Fitting a nanobody to a bacterial helix-hairpin-helix protein

A lysine sits in a loop of this bacterial helix-hairpin-helix domain-containing protein, offering a binder two kinds of chemistry: a positively charged tip and a hydrocarbon stem. Here a nanobody is modelled against that loop and its neighbouring helices. All structures and changes in binding come from computation, with none measured in an experiment.

The target sequence: MLIVSLSGMGFAADGQVDLNAGTAKELQQLPGVGKGLAKRIVDYRTANGPFKTVEDLIKVKGIGKKTFAKIQDRLTVGSSPQAASSE

The starting nanobody: QVQLQESGGGLVQAGGSLRLSCAVSGSIFGIIATGWYRQAPGKQREFVASIASSGSTLYRDSVKGRFTISRDNAKNTVYLQMNSLKPEDTAVYYCNAVKANRWSRRSADDYWGQGTQVTVSS

Co-folded model of the target and the binder:
Amino acid sequence: MLIVSLSGMGFAADGQVDLNAGTAKELQQLPGVGKGLAKRIVDYRTANGPFKTVEDLIKVKGIGKKTFAKIQDRLTVGSSPQAASSE
Amino acid sequence: QVQLQESGGGLVQAGGSLRLSCAVSGSIFGIIATGWYRQAPGKQREFVASIASSGSTLYRDSVKGRFTISRDNAKNTVYLQMNSLKPEDTAVYYCNAVKANRWSRRSADDYWGQGTQVTVSS
Repeated sequence: MLIVSLSGMGFAADGQVDLNAGTAKELQQLPGVGKGLAKRIVDYRTANGPFKTVEDLIKVKGIGKKTFAKIQDRLTVGSSPQAASSE
Repeated sequence: QVQLQESGGGLVQAGGSLRLSCAVSGSIFGIIATGWYRQAPGKQREFVASIASSGSTLYRDSVKGRFTISRDNAKNTVYLQMNSLKPEDTAVYYCNAVKANRWSRRSADDYWGQGTQVTVSS
């Protein structure tokens, strides 16, 4: 029996979002992150280069400890290229 | 682990062009972005440009439209084409690679080259 693959790519890992690759729309999937904060995240990485740790998100204006604590487990800064896992 | 070797720096007149190269070697699987930072005397290192493994590029606003980052995957080399150079572009340019950390997706490892001097005279 074949399971139908999910369409699109931004779905991985139950809403995990790569801070460097995520679009403004994908960032809005995070609790407490609306259009304004999502734009600030994208603007931050455009001005300062790629995030090196998820904790760097706190440097974005409008993201405080409460918001970061709520979302931190859904964040990544590094998606490795997926090698085909076959067994 | 990851070795970065810059080349292509030098002295150039304002309005001129240079192309920097960064050869990347060693344990290169897992590199998620390669890019350039620069540091002028007495100033903090600042971001210039990066190219992600996906091909997506980012540029500091002050270089946008003048600098172009590109990658040759066959040579594991990243280039920074710098056009319309200005005296304020004078700095040591450092290549940087960001590599996925196998122990945590919450942080990435940084690797840096030794730097190459770019001097823009008026």

Residues are numbered sequentially along each chain, without an antibody numbering scheme. The lysine is the target's K52, and it mostly meets CDR3, the third of the nanobody's binding loops. Binder V98 rests against it, D110 forms a salt bridge with it, and A108 pairs with its backbone. In the same binder loop, R105 and R106 make backbone hydrogen bonds to target V77 and V54. From CDR2, binder S50 lies against target P50, and binder L58 against target R45 and T46.

Each trial makes one or more replacements in the template, meaning the best design so far, and is compared with it.

Trial 1 combines A52Y in CDR2 with D109E in CDR3, and the variant is predicted to bind more tightly. The binder's alanine has no stable target contact, whereas the tyrosine reaches target N20 and P50. Binder R105 also settles against target T76. Position 109 stays out of contact with either acid. An aromatic ring is a good partner for proline, so the tyrosine is the likelier contributor, though the pair is not separated. Both replacements enter the template.

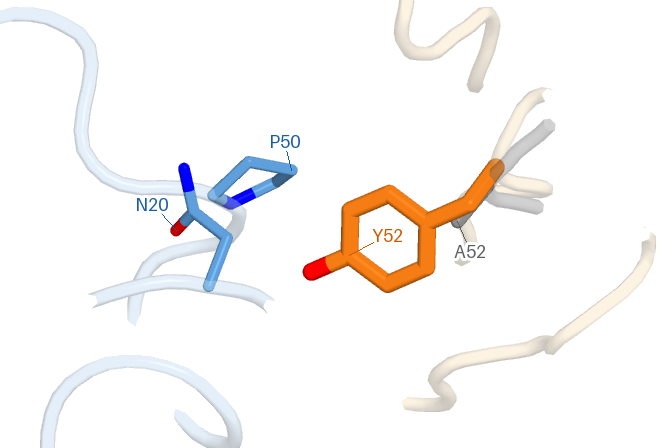
A52Y beside target N20 and P50, with the old side chain in gray, the new one in orange and target residues in blue. Each close-up shows one of several predicted models, with close polar atoms joined by dashes; the description keeps to bonds found in a majority of the models.

Trial 2 makes N96S and V98L in CDR3, for a predicted gain. Serine gives up the asparagine's hydrogen bond to target K52, while leucine, a carbon longer than valine, covers target P50 as well as K52. Binder Y52 adds a hydrogen bond to the backbone of target N20, and binder F47 meets target T46, although R105 loses its packing against target T76. Broader nonpolar contact may outweigh the lost bond. Both replacements are carried forward.

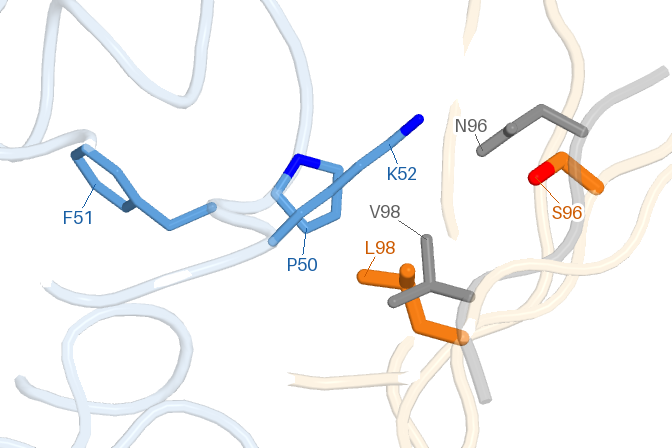
V98L and N96S with target P50, F51 and K52.

Trial 3 pairs I31S in CDR1 with L98E and is predicted to bind far more weakly. Neither residue at binder position 31 holds a target contact. The glutamate forms a salt bridge with target K52 but loses the leucine's contact with P50. A charged group must shed water to enter an interface, and the bridge may not repay that cost. The template stands.

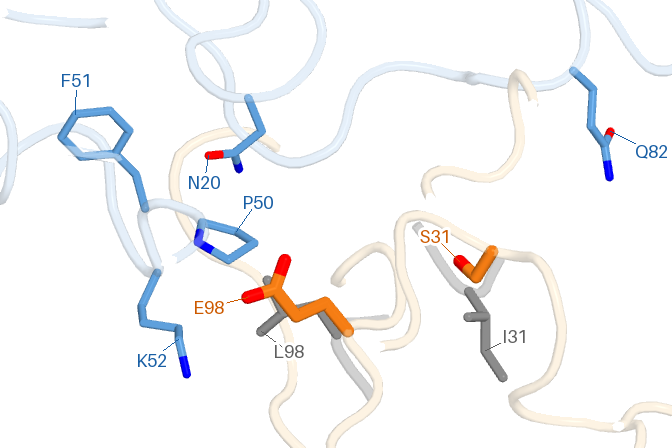
L98E and I31S with target N20, P50, F51, K52 and Q82.

In trial 4, F29S in CDR1 and R105K in CDR3 leave predicted binding about the same. The phenylalanine only grazes target P81, so little is lost when serine makes no contact. Lysine preserves the arginine's hydrogen bonds to target T76 and V77, which makes sense because they come from the binder's backbone. Neither replacement is kept.

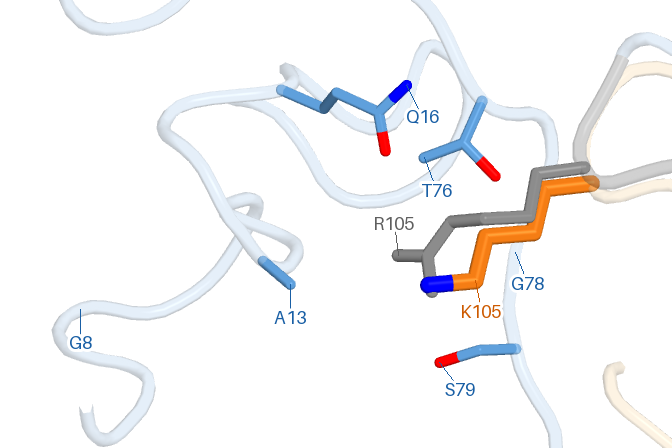
R105K among target G8, A13, Q16, T76, G78 and S79.

Trial 5 makes L98V alone, which is predicted to weaken binding. Valine still touches target K52 but falls short of P50, and binder Y52 loses its bond to the backbone of target N20. This isolates a benefit of leucine in this template, probably from its reach across both target residues. L98 stays.

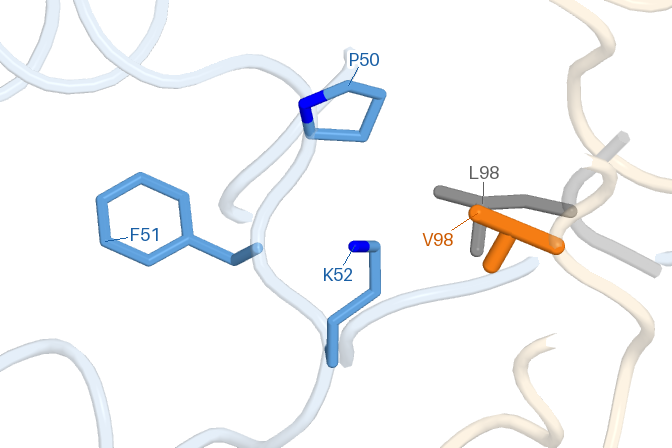
L98V next to target P50, F51 and K52.

Trial 6 puts S53K in CDR2 together with R106D, giving a predicted loss. The binder's arginine has a salt bridge to target E55 and hydrogen bonds to Q72. Aspartate loses these and retains only the backbone bond and packing with target V54. The new lysine bridges to target E87, where serine made no contact, and binder F29 and R60 gain contacts too, but these do not compensate. Placing an acid near target E55 and D73 may be the trouble. The pair is dropped.

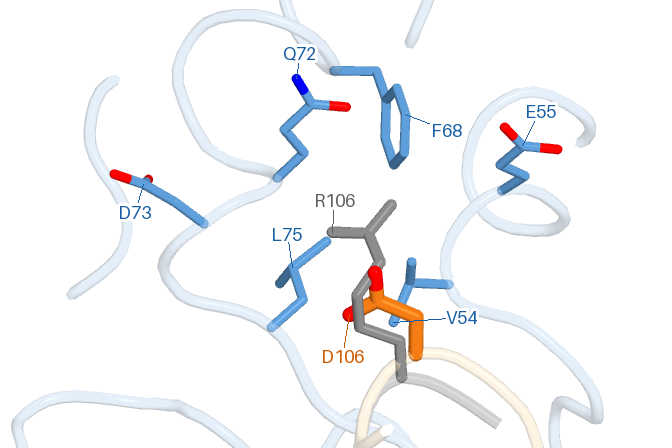
R106D with target V54, E55, F68, Q72, D73 and L75.

Trial 7, with Y59N in CDR2 and R106A, shows no clear change in predicted binding. Binder position 59 skims target T46 either way. Alanine loses the links to target E55 and Q72 but keeps those to V54, while binder R60 gains a bond to the backbone of target A47. The arginine's polar contacts thus seem less valuable than they look. The template is unchanged.

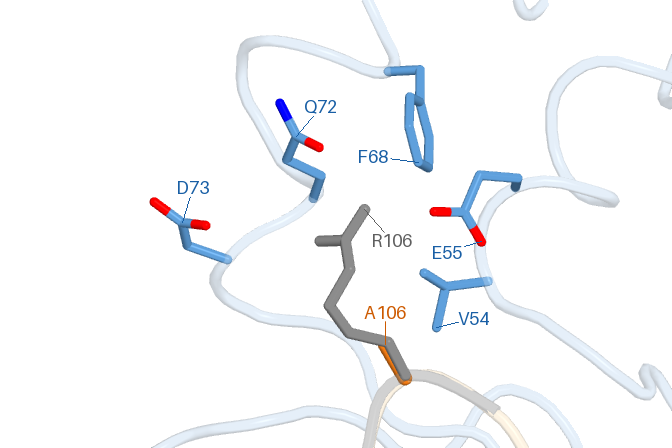
R106A with target V54, E55, F68, Q72 and D73.

Trial 8 tries L58I in CDR2, and the variant is predicted to bind about as well as the template. Leucine lies against target R45, T46 and G49, while isoleucine, branching closer to the backbone, meets only R45. The missing contacts apparently contribute little, and the replacement is not adopted.

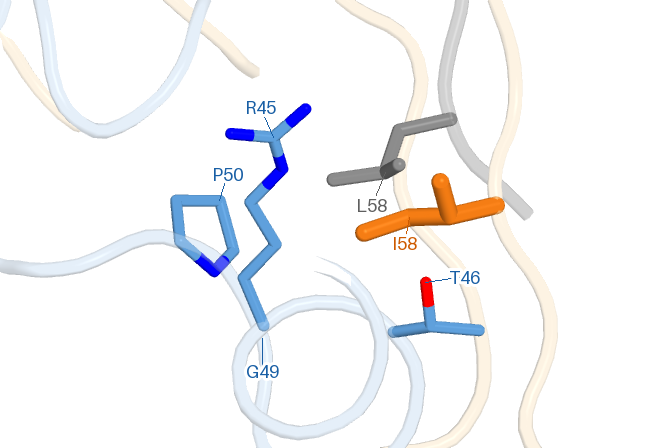
L58I beside target R45, T46, G49 and P50.

Trial 9 combines F29L with R106F, and predicted binding holds level. Leucine drops the faint contact with target P81. Phenylalanine at 106 keeps the backbone bond and packing with target V54 but loses E55 and Q72. Its binder neighbour R105 gains hydrogen bonds to the backbone of target D73 and L75 and rests against T76, which may offset that loss. Neither replacement goes forward.

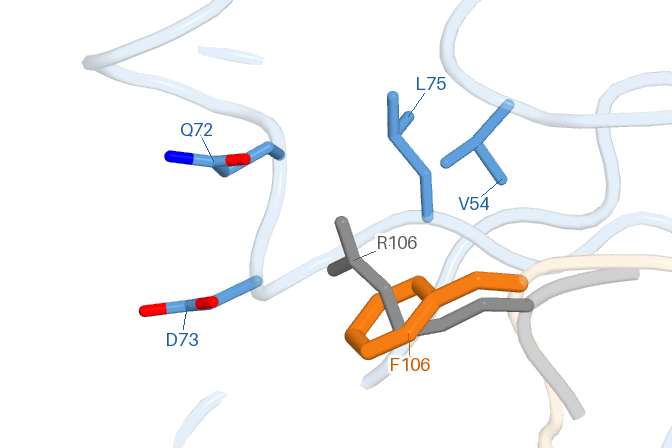
R106F near target V54, Q72, D73 and L75, with the old binder laid onto the new pose.

In trial 10, I28V in CDR1 makes no appreciable difference to predicted binding. Neither side chain has a lasting contact with the target, so trimming a carbon takes nothing obvious from the interface. The template keeps I28.

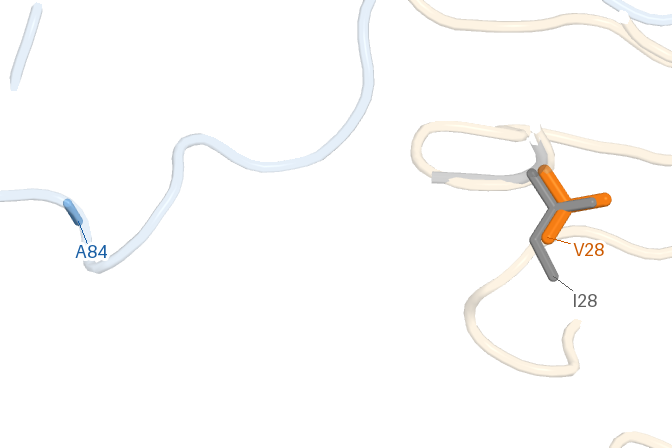
I28V shown with target A84.

Trial 11 joins L98V to D110E in CDR3 and is predicted to bind more weakly. Glutamate preserves the aspartate's packing and salt bridge with target K52, but valine only brushes P50 and K52. Binder Y37 gains a hydrogen bond to that lysine, while binder Y52 loses its bond to target N20. Given trial 5, the valine could account for the result without any harm from the longer acid. Both are set aside.

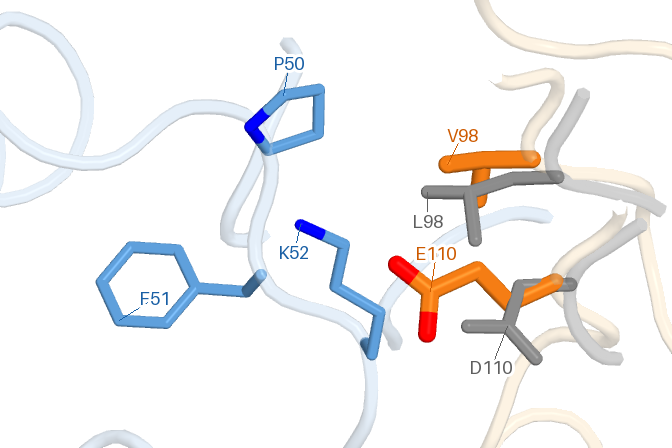
L98V and D110E with target P50, F51 and K52.

Trial 12 makes R106Y and A108S, both in CDR3, and the result is a predicted loss. Tyrosine holds on to target V54 but gives up E55 and Q72. Serine keeps the alanine's backbone pairing with target K52 and adds a side-chain bond to the same backbone, and binder R105 gains contacts with target D73 and T76. Since other replacements at 106 shed the same links without a penalty, the contacts do not readily explain this outcome. The template stays as it is.

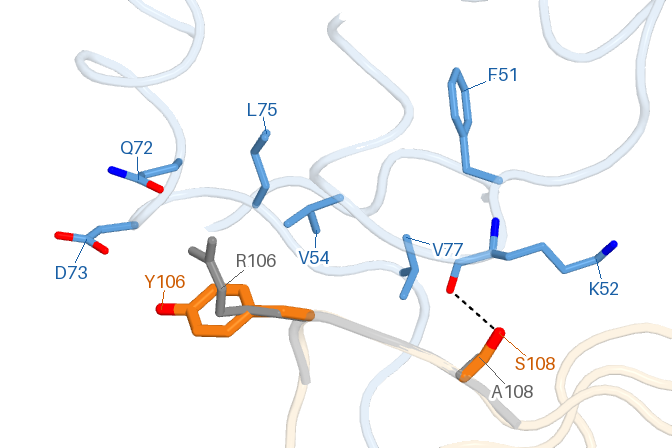
R106Y and A108S with target F51, K52, V54, Q72, D73, L75 and V77.

Trial 13 removes a hydroxyl from the binder with Y52F, leaving predicted binding essentially unchanged. The hydrogen bond to the backbone of target N20 disappears, but the ring still lies against N20 and P50. This suggests that the ring supplies most of the position's value. Tyrosine remains in the template.

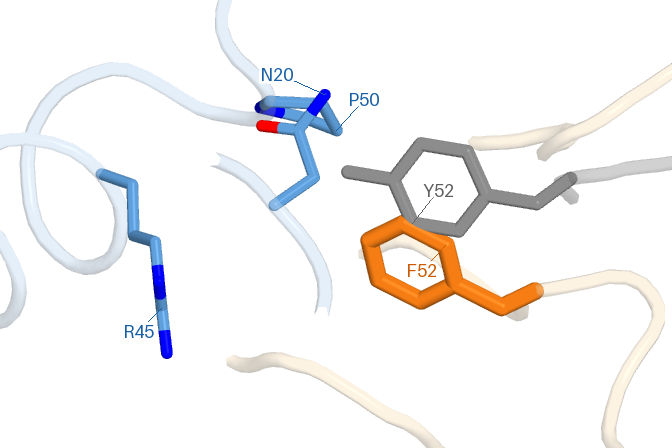
Y52F beside target N20, R45 and P50.

Trial 14 removes a CDR2 side chain with L58G, which is predicted to strengthen binding. The leucine's packing against target R45, T46 and G49 shrinks to a glancing touch on T46, and the surrounding contacts rearrange. Binder I32 now meets target N20, binder A33 meets target P50, and binder Y52 moves its hydrogen bond from the backbone of target N20 to that of R45. Binder F47 and S50 lose their contacts with target T46 and P50, respectively. Glycine's small size or flexibility may let CDR1 and CDR2 settle more favorably. G58 joins the template.

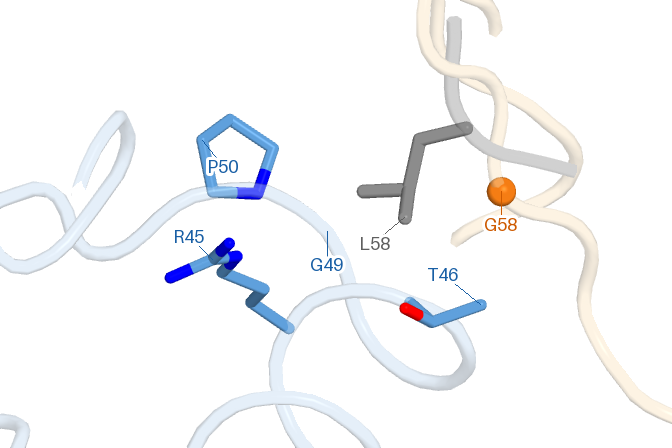
L58G beside target R45, T46, G49 and P50.

Trial 15 combines I32Y in CDR1 with R105L, bringing a large predicted loss. Tyrosine touches target N20 and G78 just as isoleucine does. In this template binder R105 packs against and hydrogen-bonds to target Q16, and leucine loses those contacts and the bond to T76, keeping only the backbone pairing with V77. The nanobody shifts, and binder A33, Y52 and D110 also lose interactions. Extra bulk at 32, lost polarity at 105 or both could be responsible. Neither is retained.

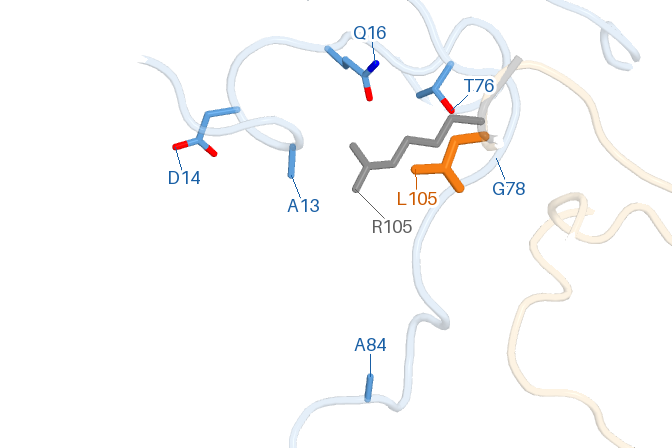
R105L among target A13, D14, Q16, T76, G78 and A84.

Trial 16 makes L98V in the template that now carries G58, and predicted binding is about the same. Here valine reaches both target P50 and K52, as leucine does. Set beside trials 5 and 11, this suggests that covering both residues is what matters, and that the length needed depends on how the rest of the binder sits. The template retains leucine.

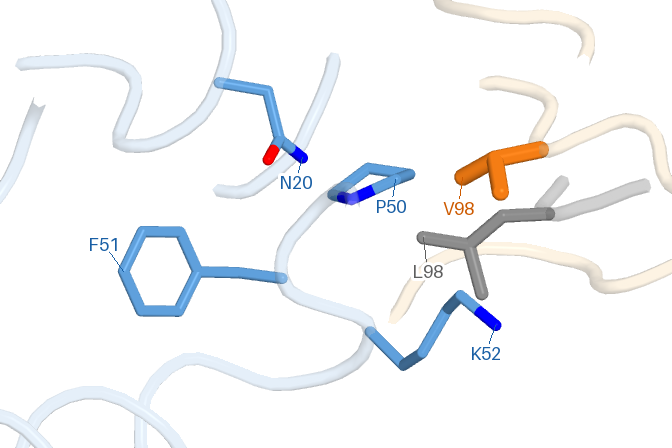
L98V with target N20, P50, F51 and K52.

Trial 17 introduces L98D and R106P, which together are predicted to weaken binding greatly. The variant cannot be placed reliably on the target, so its contacts are unknown. In principle, aspartate puts a charge where leucine covered target P50 and K52, and proline lacks the amide hydrogen that backbone pairing with target V54 may require. Either could be damaging, and both are discarded.

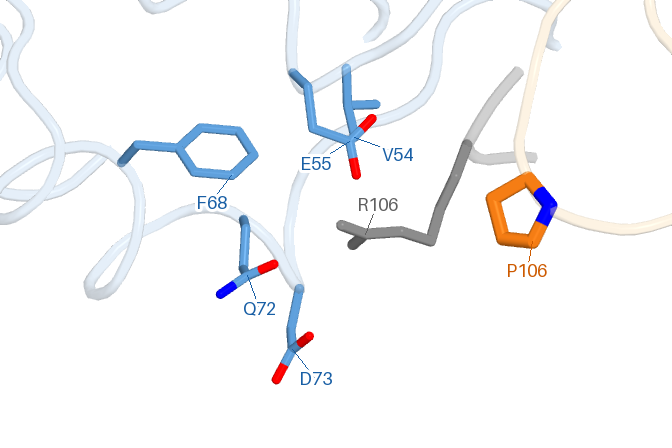
R106P near target V54, E55, F68, Q72 and D73, with the variant laid onto the earlier design's pose.

Trial 18 pairs Y52F with R106Y, and the prediction is roughly a tie with the template. The nanobody shifts position. Phenylalanine loses the bond to target R45 but lies against N20 and P50, while the new tyrosine keeps the links to target V54 and loses E55 and Q72. This tolerance casts some suspicion on A108S in trial 12, although the templates differ. The pair is not taken up.

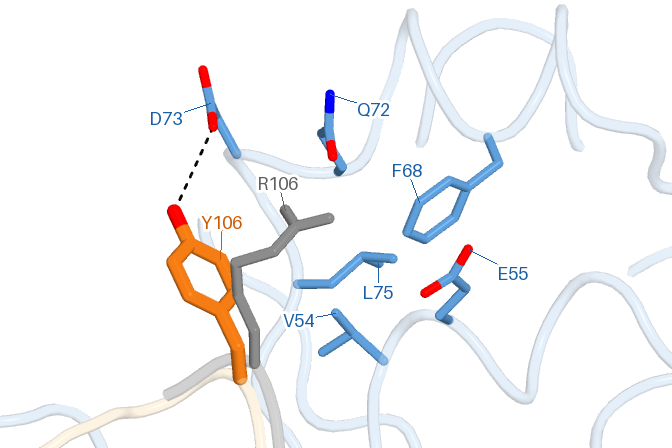
R106Y with target V54, E55, F68, Q72, D73 and L75.

Trial 19 makes S96N in CDR3, with no evident effect on predicted binding. Serine has no stable target contact, and asparagine only grazes target K52 without regaining its earlier hydrogen bond. The choice between them seems to matter little here, and S96 stays.

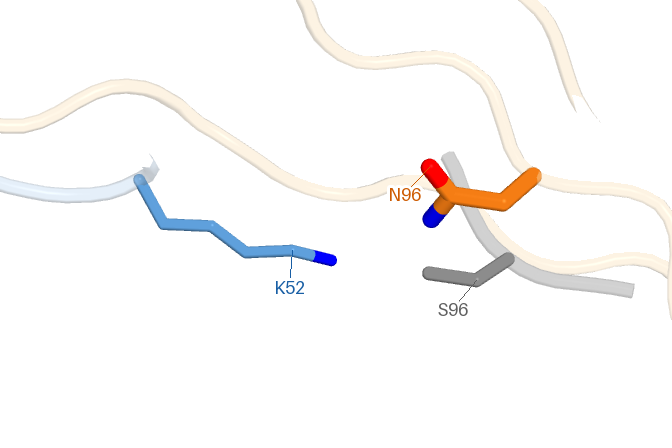
S96N near target K52.

The best design overall is the one from trial 14. It carries A52Y, L58G, N96S, V98L and D109E, has a confidently modelled interface, and is predicted to bind far more tightly than the start.

Its sequence: QVQLQESGGGLVQAGGSLRLSCAVSGSIFGIIATGWYRQAPGKQREFVASIYSSGSTGYRDSVKGRFTISRDNAKNTVYLQMNSLKPEDTAVYYCSALKANRWSRRSAEDYWGQGTQVTVSS

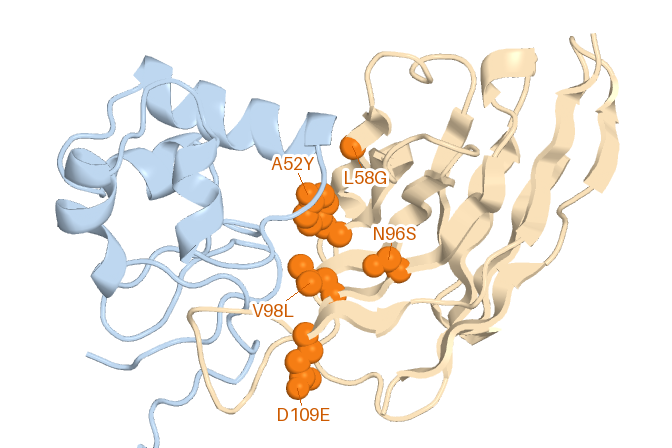
The whole final complex, with the target in pale blue, the binder in pale orange and the side chains that differ from the start as orange spheres.

The predictions favor a binder that wraps target P50 and K52 in nonpolar surface. That means an aromatic ring at binder position 52, either tyrosine or phenylalanine, and a hydrophobic side chain at 98, where leucine is the dependable choice and valine matches it once 58 is glycine. An acid at 110 answers the lysine's charge. Glycine is favored over leucine at 58, apparently because it lets binder I32 and A33 close in on target N20 and P50.

Along CDR3, the favored designs keep backbone hydrogen bonds from binder 105, 106 and 108 to target V77, V54 and K52. A long, positively charged side chain suits 105, alanine is the safer choice at 108, and 106 can accept alanine or an aromatic ring in place of arginine. The predictions argue against acids at 98, aspartate or proline at 106, and tyrosine at 32 combined with leucine at 105, though each of these warnings rests on paired replacements. Overall, they favor preserving the backbone pairing and the close fit around the target's proline and lysine over adding more salt bridges.